# An antibody Fv against archaeal translation initiation factor 5A

## The target and its site

The target is translation initiation factor 5A from Archaea, a relative of the eukaryotic factor eIF5A, which helps ribosomes form peptide bonds. The chain modelled here may be one domain of it.

Target sequence: MSQEQVEAKHFKKGSYIMIDEVPCRVVDNAKSAPGKHGHLKCKIEAIGIIDNKKRMIMKPGPAKIPSPIVDKRVGQVVSISGDTAQLMDMTTYELFETQIPDEFKSAVQEGKEVDYWVIATVKAIMGVR

The site is a run of β-strands with their connecting loops. Val78, Met88, Met90, Tyr93 and Leu95 offer greasy and aromatic surface, while Gln76, Thr91 and Thr92 offer polar groups. Charges lie among them: Asp71, Glu94 and Glu113 are acidic, Arg73 and Arg129 basic.

The binder is an antibody Fv, a paired heavy-chain and light-chain variable domain, numbered sequentially along each chain. Every structure and every outcome below is a computed prediction, and none has been tested at the bench.

Starting design: VH: QVQLKESGPGLVQPSQTLSLTCTVSGFSLPVYVDNWVRQATGRGLEWMGGVNVTGTTHYNSALKSRLTITRDTSKSQVFLKMHSLQSEDTATYYCARPEVREGVPGQGMSAWGQGTTVTVSS VL: DIQMTQSPASLSASLGETVTIECRASEDIDRALAWYQQKPGKSPQLLIYNADTLETGVPSRFSGSGSGTQYSLKINSLQSEDVASYFCQHNDARMATFGGGTKLELK

Predicted structure:
């Protein structure tokens, strides 16, 4: 698992950010003038990559925040049990289970290849090929 | 320790169909891909094709038109069927599979059968 | 299909020499590359996987390197038991293409 510390002022739309231990994609970073004695303030809005929930934090511009490394991979669906798929990584052969997002439930079938991401120890289906 | 053993006829006539069986035994983690590889005497290794745990097959494009690989998971067997044999199909035929390792690309085929020699008499 | 081009096809070297075998892929294979040793009458034996990782039990005089489309196998301090044929291979869950092989002999 790889993460790097990034100053709040350096996050841009499309950057990856950890908020409350959840990997998110930044959708906005509004910077406001400091008060009489403070640093530039950053209002960062982001959407959870896996849960699609909106999050917002306020941080001073120099504050360091973890930014996860996103590793994009391809897997093949080996089996399906309820809302869970077992995948095999098409490069490494690693077998693992992950949840099938509702938007992909009709498309995820045994034998299909899927795009999945490895983010902050979580493996998540992001597309069906 | 996983063990692979190839079996089939040693001598086949031209234009006939080759049928080979690879029998897998011993303890192993889930099978990812079982492969067939052949080698003519004094020549290099030629990957023929493979079948994975879902039954999905991939073939060497040069052989695809006459090659079928199948699997029977209940018997831990993988099969090779190749039509229209010619003398240049004379070779030792191996089955081989990768070992399960933590996620790195290019795992390699760590387990090989001893091979079975097939002669196509002209 | 990905094509693997291996060179040289044959190689003669003396005991104690360092030899290098090259392997080129027709496209970027992102280190999905293995090396094998095969002695006469025997099945191939895996030497190196993931371009540079030694298989268990392989002597440290063997090393692999490379990235993208260019890869090498190096044998330092050649021993008599290293007389064999050597093959590179790209493999993943879809394919397992071998290079043409290198026959290594002692002078």
């Amino acid at each position: 698992m790889s993460q790097e510390q990034v100053e709040a002022k350096h996050f841009k739309k499309g950057s990856y950010i950890m908020i409350d231990e959840v990997p998110c994609r930044v959708v906005d970073n509004a910077k406001s003038a400091p008060g009489k004695h403070g640093h530039l303030k950053c209002k960062i809005e982001a959407i959870g990559i896996i849960d699609n929930k909106k999050r917002m934090i306020m941080k001073p511009g120099p504050a360091k925040i973890p930014s996860p490394i996103v590793d994009k991979r391809v897997g093949q669906v080996v089996s399906i049990s309820g809302d869970t798929a077992q995948l095999m990584d098409m490069t490494t052969y690693e077998l693992f289970e992950t949840q099938i997002p509702d938007e992909f439930k009709s498309a995820v079938q045994e034998g299909k290849e899927v795009d999945y991401w490895v983010i902050a120890t979580v493996k998540a289906i992001m597309g069906v090929r | 320790q996983v063990q692979l053993k190839e079996s089939g006829p040693g001598l086949v006539q031209p234009s006939q169909t080759l049928s080979l069986t690879c029998t897998v035994s011993g303890f192993s983690l889930p099978v990812y891909v079982d492969n067939w590889v052949r080698q003519a005497t004094g020549r290099g290794l030629e990957w023929m094709g493979g079948v994975n745990v879902t039954g999905t097959t991939h073939y060497n494009s040069a052989l695809k038109s006459r090659l079928t690989i199948t699997r029977d998971t209940s018997k831990s067997q993988v099969f090779l069927k190749m039509h229209s044999l010619q003398s240049e199909d004379t070779a030792t035929y191996y089955c081989a599979r990768p070992e399960v390792r933590e996620g790195v690309p290019g795992q390699g085929m760590s387990a090989w059968g001893q091979g079975t020699t097939v002669t196509v008499s002209s | 299909d990905i094509q693997m081009t291996q060179s040289p096809a044959s190689l003669s070297a003396s005991l104690g020499e360092t030899v290098t075998i090259e392997c080129r892929a027709s496209e970027d294979i992102d280190r999905a590359l293995a090396w094998y040793q095969q002695k006469p009458g025997k099945s191939p034996q895996l030497l190196i996987y993931n371009a540079d990782t030694l298989e268990t039990g392989v002597p440290s005089r063997f090393s692999g390197s490379g990235s993208g489309t260019q890869y090498s196998l190096k044998i330092n301090s050649l021993q008599s038991e290293d007389v064999a044929s050597y093959f590179c291979q790209h493999n993943d869950a879809r394919m397992a293409t071998f290079g043409g092989g290198t026959k290594l002999e002692l002078k």

## Around Tyr93 and Leu95

The first round made two swaps. Heavy-chain E102I, in CDR-H3, replaced a glutamate with no lasting contact to the target. Light-chain N91P, in CDR-L3, replaced an asparagine that only grazed the target's Tyr93. Together they were predicted to be helpful, and the pair became the incumbent. In the new model Ile102 lay against Leu95 and Pro91 against Tyr93. Both swaps put a less polar side chain beside greasy or aromatic surface, a likely reason for the gain, but the round cannot divide the credit between them.

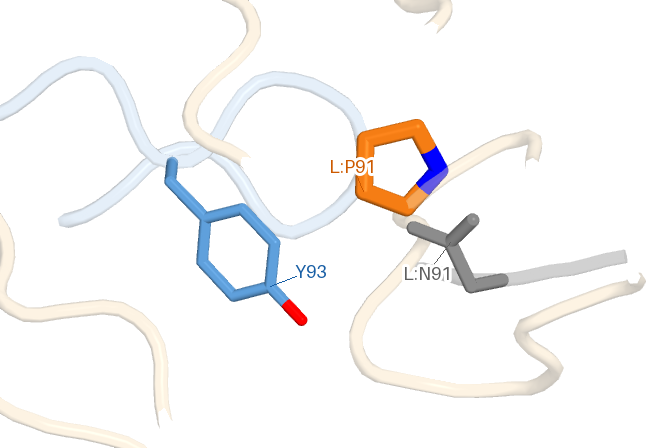
Light-chain N91P beside the target's Tyr93, with the old side chain in gray, the new one in orange and the target residue in blue. Only one of the repeated predictions is pictured each time, with dashes for its possible hydrogen bonds; the description keeps to bonds found in a majority of the models.

The next round tried heavy-chain V100F, also in CDR-H3. Val100 sat against Met88, Tyr93 and Leu95 of the target. The variant was predicted to bind more weakly, so the incumbent stayed. Phe100 met the same three residues, but heavy-chain Val33 lost Met88 and heavy-chain Pro98 lost Tyr93. The larger aromatic ring probably disturbed neighbours that the smaller valine had accommodated.

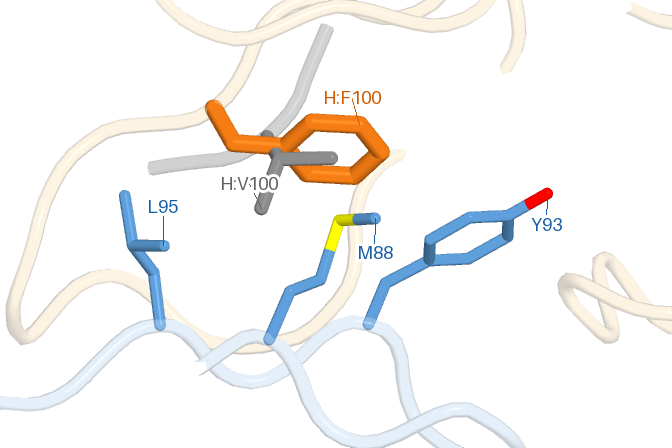
Heavy-chain V100F with the target's Met88, Tyr93 and Leu95.

## From the Thr91 loop to Met88

Light-chain D92W came next, in CDR-L3. Asp92 hydrogen-bonded to the target's Thr91 and rested against it. The swap scored below the incumbent and was dropped. Trp92 spread over Thr91 and Thr92 without that hydrogen bond, the neighbouring Ala93 shifted its backbone pairing from Met90 to Thr91, and light-chain Asp30 lost its salt bridge with Arg73. Trading a small, charged side chain for a bulky aromatic one seems a poor exchange beside a polar threonine.

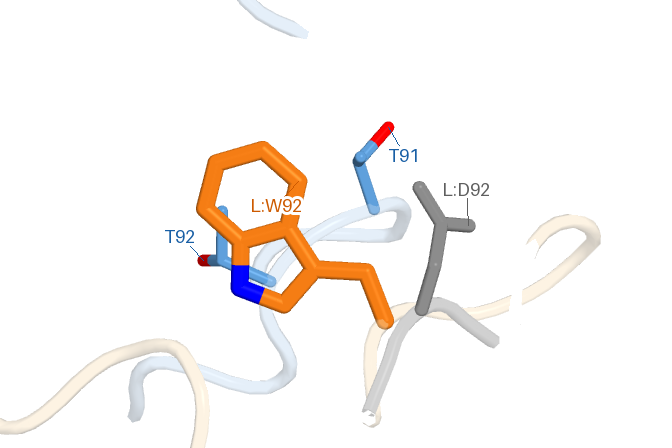
Light-chain D92W near the target's Thr91 and Thr92, with the old binder laid onto the new pose.

Heavy-chain V33L, in CDR-H1, then added a single carbon to a valine that touched Met88 and Tyr93. Predicted affinity decreased, and the valine was kept. Leu33 still reached Tyr93 but no longer Met88, and across the interface light-chain Asp92 lost its contacts with Thr91. Even this small increase in size may have been more than the spot could take.

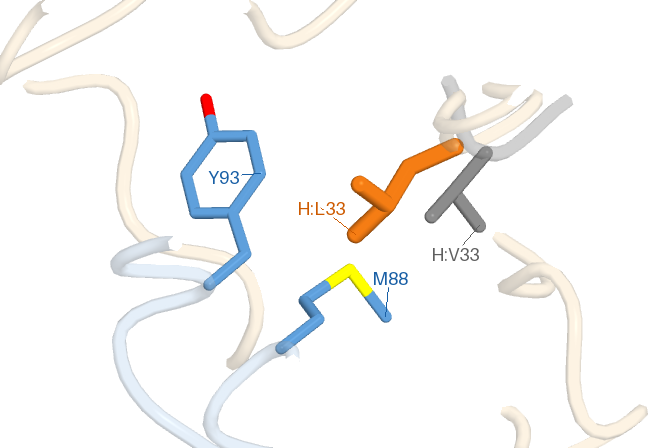
Heavy-chain V33L with the target's Met88 and Tyr93.

Light-chain R94G removed a whole side chain from CDR-L3. Arg94 lay along Met90 and hydrogen-bonded to Thr91, although it also sat near the like-charged Arg129. The variant scored far below the incumbent and went no further. Its predicted pose was too uncertain for new contacts to be read. Glycine has no side chain with which to replace either the packing or the hydrogen bond, which probably outweighed any relief from the nearby positive charge.

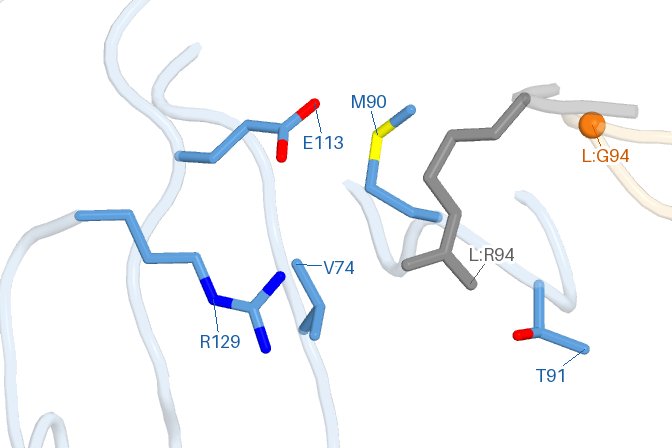
Light-chain R94G with the target's Val74, Met90, Thr91, Glu113 and Arg129.

The following round returned to light-chain Asp92, still hydrogen-bonded to Thr91 in the incumbent, with D92L. It was predicted to be strongly harmful, and the aspartate stayed. Again the model gave no dependable placement. Leucine's side chain is close to aspartate's in size but cannot hydrogen-bond, so the loss of polarity is the likelier culprit.

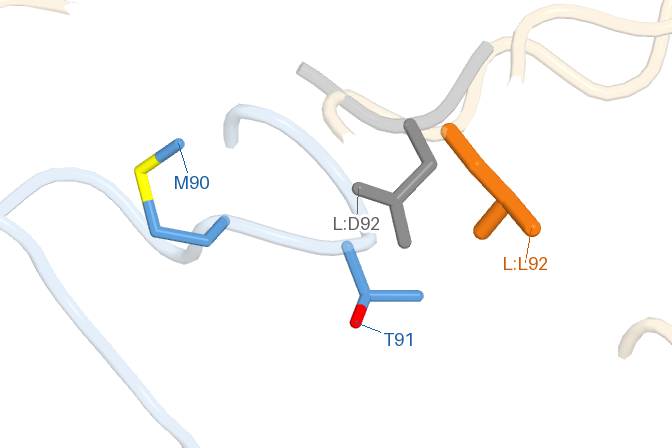
Light-chain D92L near the target's Met90 and Thr91.

## Beside Glu94 and Gln76

Heavy-chain P105L, in CDR-H3, altered a proline in light contact with the target's Thr92 and Glu94. The variant scored below the incumbent, which was left unchanged. Leu105 made firmer contact with Glu94, while the distant salt bridge between light-chain Asp30 and Arg73 disappeared. A greasy side chain gains little from an acidic neighbour, though the contacts alone do not settle why the swap lost.

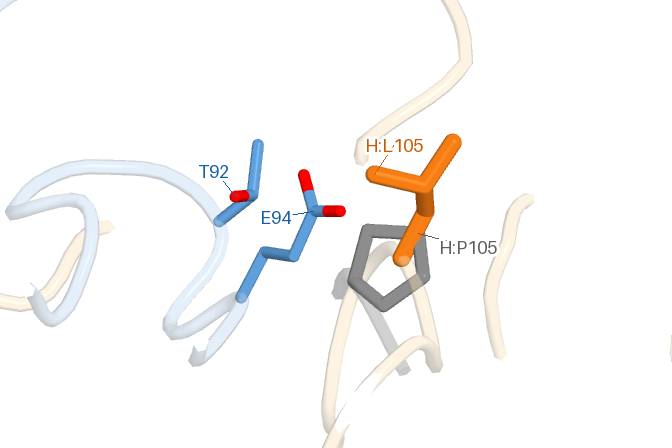
Heavy-chain P105L with the target's Thr92 and Glu94.

In CDR-H2, heavy-chain T56Y replaced a threonine that hydrogen-bonded to Gln76. This swap was predicted to be harmful, and Thr56 remained. Tyr56 merely skimmed Gln76 and Gly111, and the Asp30 to Arg73 salt bridge was lost here too. Tyrosine can hydrogen-bond in principle, but the larger side chain did not recover the threonine's bond in the model.

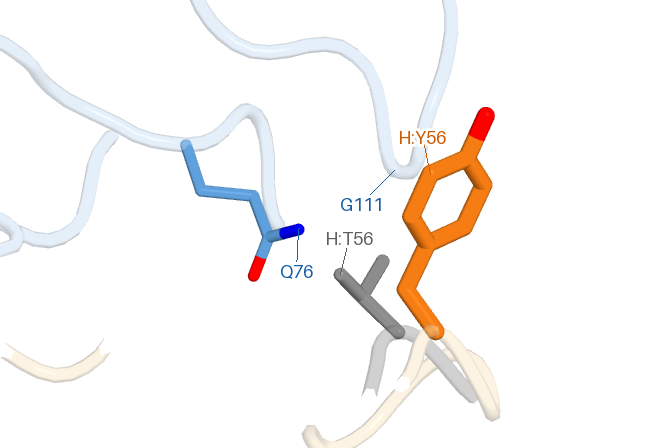
Heavy-chain T56Y with the target's Gln76 and Gly111.

## CDR-L3 and its heavy-chain neighbours

A paired round joined heavy-chain P105G to light-chain D92Y. Pro105 lightly touched Thr92 and Glu94, and Asp92 held its hydrogen bond to Thr91. The pair was predicted to bind much more weakly and was discarded. Neither new residue was placed with confidence, and the round cannot say which swap did the damage. An aromatic ring in place of the charged aspartate is a plausible contributor, since tryptophan there had also lost when tried alone.

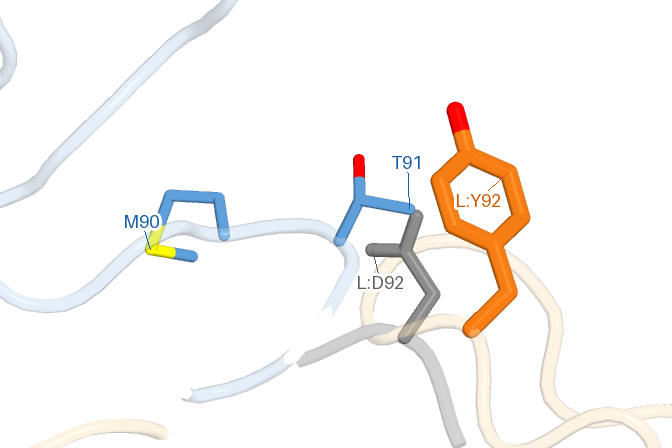
Light-chain D92Y near the target's Met90 and Thr91.

Light-chain P91K put a long, positively charged side chain where Pro91 rested on Tyr93. Predicted affinity decreased sharply, and the proline stayed. Lys91 both touched Tyr93 and hydrogen-bonded to it, so the local contacts do not explain the size of the drop. Elsewhere, heavy-chain Val33 lost Met88 and heavy-chain Gly103 lost its backbone pairing with Leu95. The cost of burying a charge beside an aromatic ring may be part of the answer.

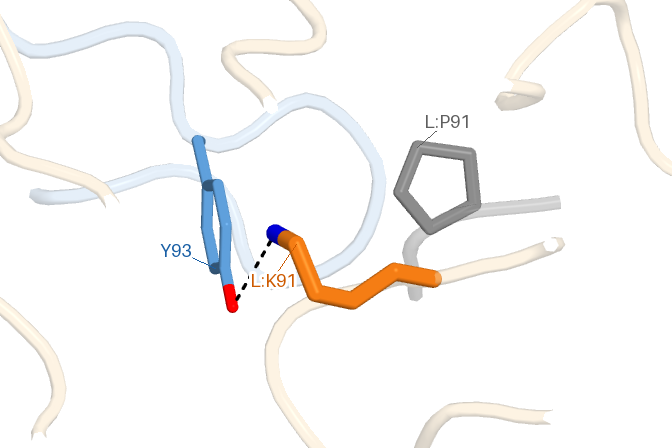
Light-chain P91K with the target's Tyr93.

Another double swap combined heavy-chain H58K in CDR-H2 with heavy-chain G103Y in CDR-H3. His58 had slight contact with Met90 and Glu113, while Gly103 paired backbone to backbone with Leu95. The result fell far below the incumbent, and neither swap was kept. Both new residues were left without a trustworthy position. Tyrosine's bulk could have disturbed the close backbone pairing at Gly103, but the lysine's share is unknown.

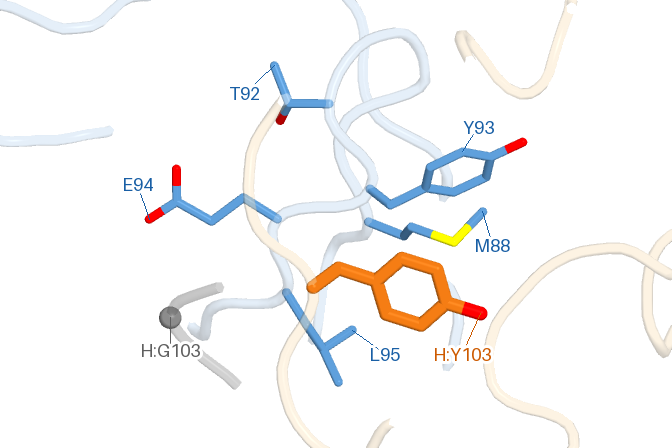
Heavy-chain G103Y near the target's Met88, Thr92, Tyr93, Glu94 and Leu95, with the variant laid onto the earlier design's pose.

## CDR-H3 along Thr92, Tyr93 and Leu95

Heavy-chain P98V changed a CDR-H3 proline that leaned on Tyr93. The variant was predicted to bind more tightly and became the incumbent. Val98 touched the same tyrosine, and no other contact changed, so the contacts do not account for the gain. They show only that valine, also small and nonpolar, suits this place.

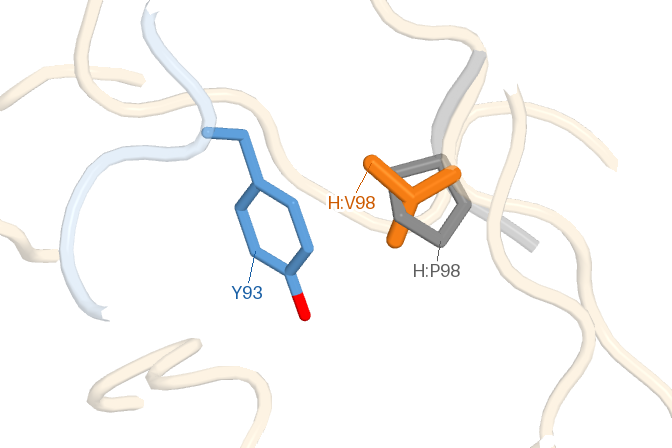
Heavy-chain P98V with the target's Tyr93.

With Val98 in place, heavy-chain G106S was tried. Gly106 paired with Thr92 through its backbone. The swap was predicted to be neutral, about level with the incumbent, and was not carried forward. Ser106 sat against Thr92, and heavy-chain Pro105 gained a backbone hydrogen bond to that residue, but light-chain Asp92 lost its bond to Thr91. These gains and losses may roughly have cancelled.

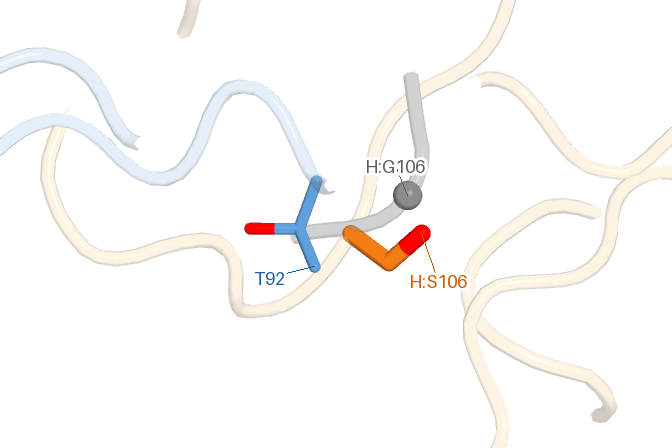
Heavy-chain G106S with the target's Thr92.

Heavy-chain I102L then revisited the isoleucine from the opening round, which lay against Leu95. It too made next to no predicted difference, and Ile102 was retained. Leu102 kept the contact with Leu95. The two side chains have the same size and greasy character, which fits the tie.

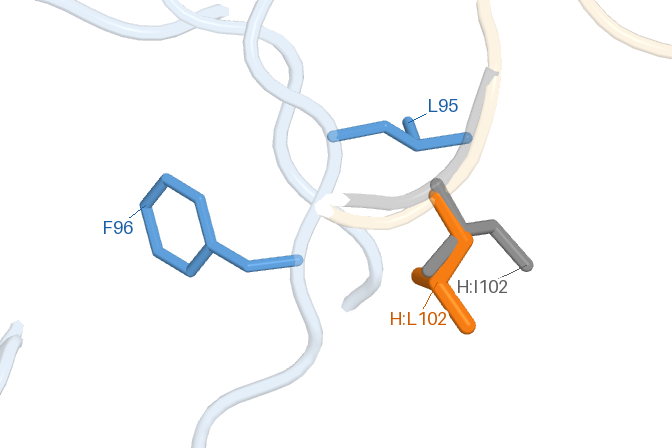
Heavy-chain I102L with the target's Leu95 and Phe96.

## Gln76, Met88 and Met90

Heavy-chain N52I, in CDR-H2, replaced an asparagine hydrogen-bonded to Gln76. The variant scored above the incumbent and took its place. Ile52 gave up the hydrogen bond but lay against Gln76, Met88 and Met90. Nonpolar contact with two methionines probably repaid the lost polar one.

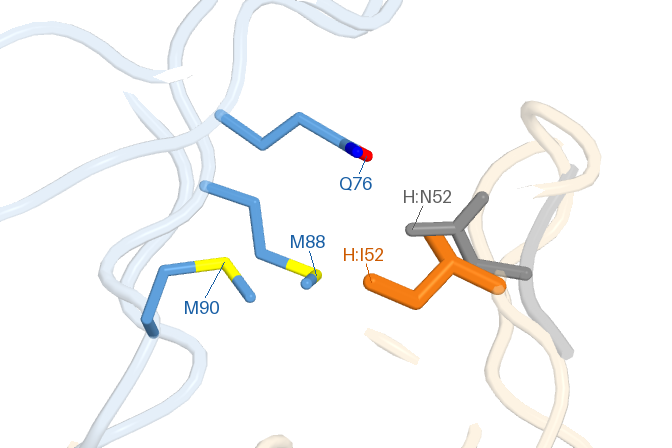
Heavy-chain N52I with the target's Gln76, Met88 and Met90.

This last incumbent was the best design overall. It carries heavy-chain E102I, P98V and N52I and light-chain N91P, and it is predicted to bind far better than the start, through an interface modelled with moderate confidence.

Final design: VH: QVQLKESGPGLVQPSQTLSLTCTVSGFSLPVYVDNWVRQATGRGLEWMGGVIVTGTTHYNSALKSRLTITRDTSKSQVFLKMHSLQSEDTATYYCARVEVRIGVPGQGMSAWGQGTTVTVSS VL: DIQMTQSPASLSASLGETVTIECRASEDIDRALAWYQQKPGKSPQLLIYNADTLETGVPSRFSGSGSGTQYSLKINSLQSEDVASYFCQHPDARMATFGGGTKLELK

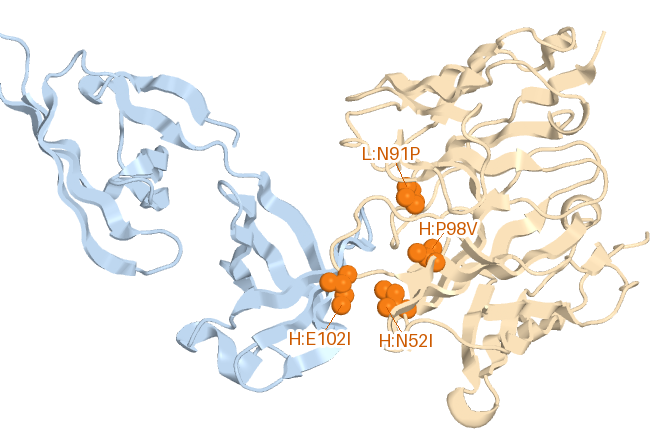
The whole final complex, with the target in pale blue, the binder in pale orange and the side chains that differ from the start as orange spheres.

## What this target wants from a binder

The predictions favor compact, nonpolar heavy-chain side chains over Met88, Met90, Tyr93 and Leu95. Valine did better than leucine at position 33, than phenylalanine at 100 and than proline at 98. Isoleucine did better than asparagine at 52, and at 102 isoleucine and leucine were equivalent.

Around that greasy patch, specific polar contacts seem worth keeping. Light-chain Asp92 meets Thr91, and tryptophan or leucine there lost when tried alone. Light-chain Arg94 spans Met90 and Thr91, and glycine was a poor substitute. Heavy-chain Thr56 serves Gln76 better than tyrosine did. Light-chain Pro91 suits Tyr93 better than lysine, while heavy-chain Pro105 was preferred to leucine for less obvious reasons.

What to avoid, on this evidence, is extra bulk at heavy-chain 33, 56 and 100, a charge at light-chain 91, and the loss of the polar side chain at light-chain 92. Heavy-chain Gly106 tolerated serine. Heavy-chain His58 and Gly103 are best left alone until each is tested separately, because they were changed only together.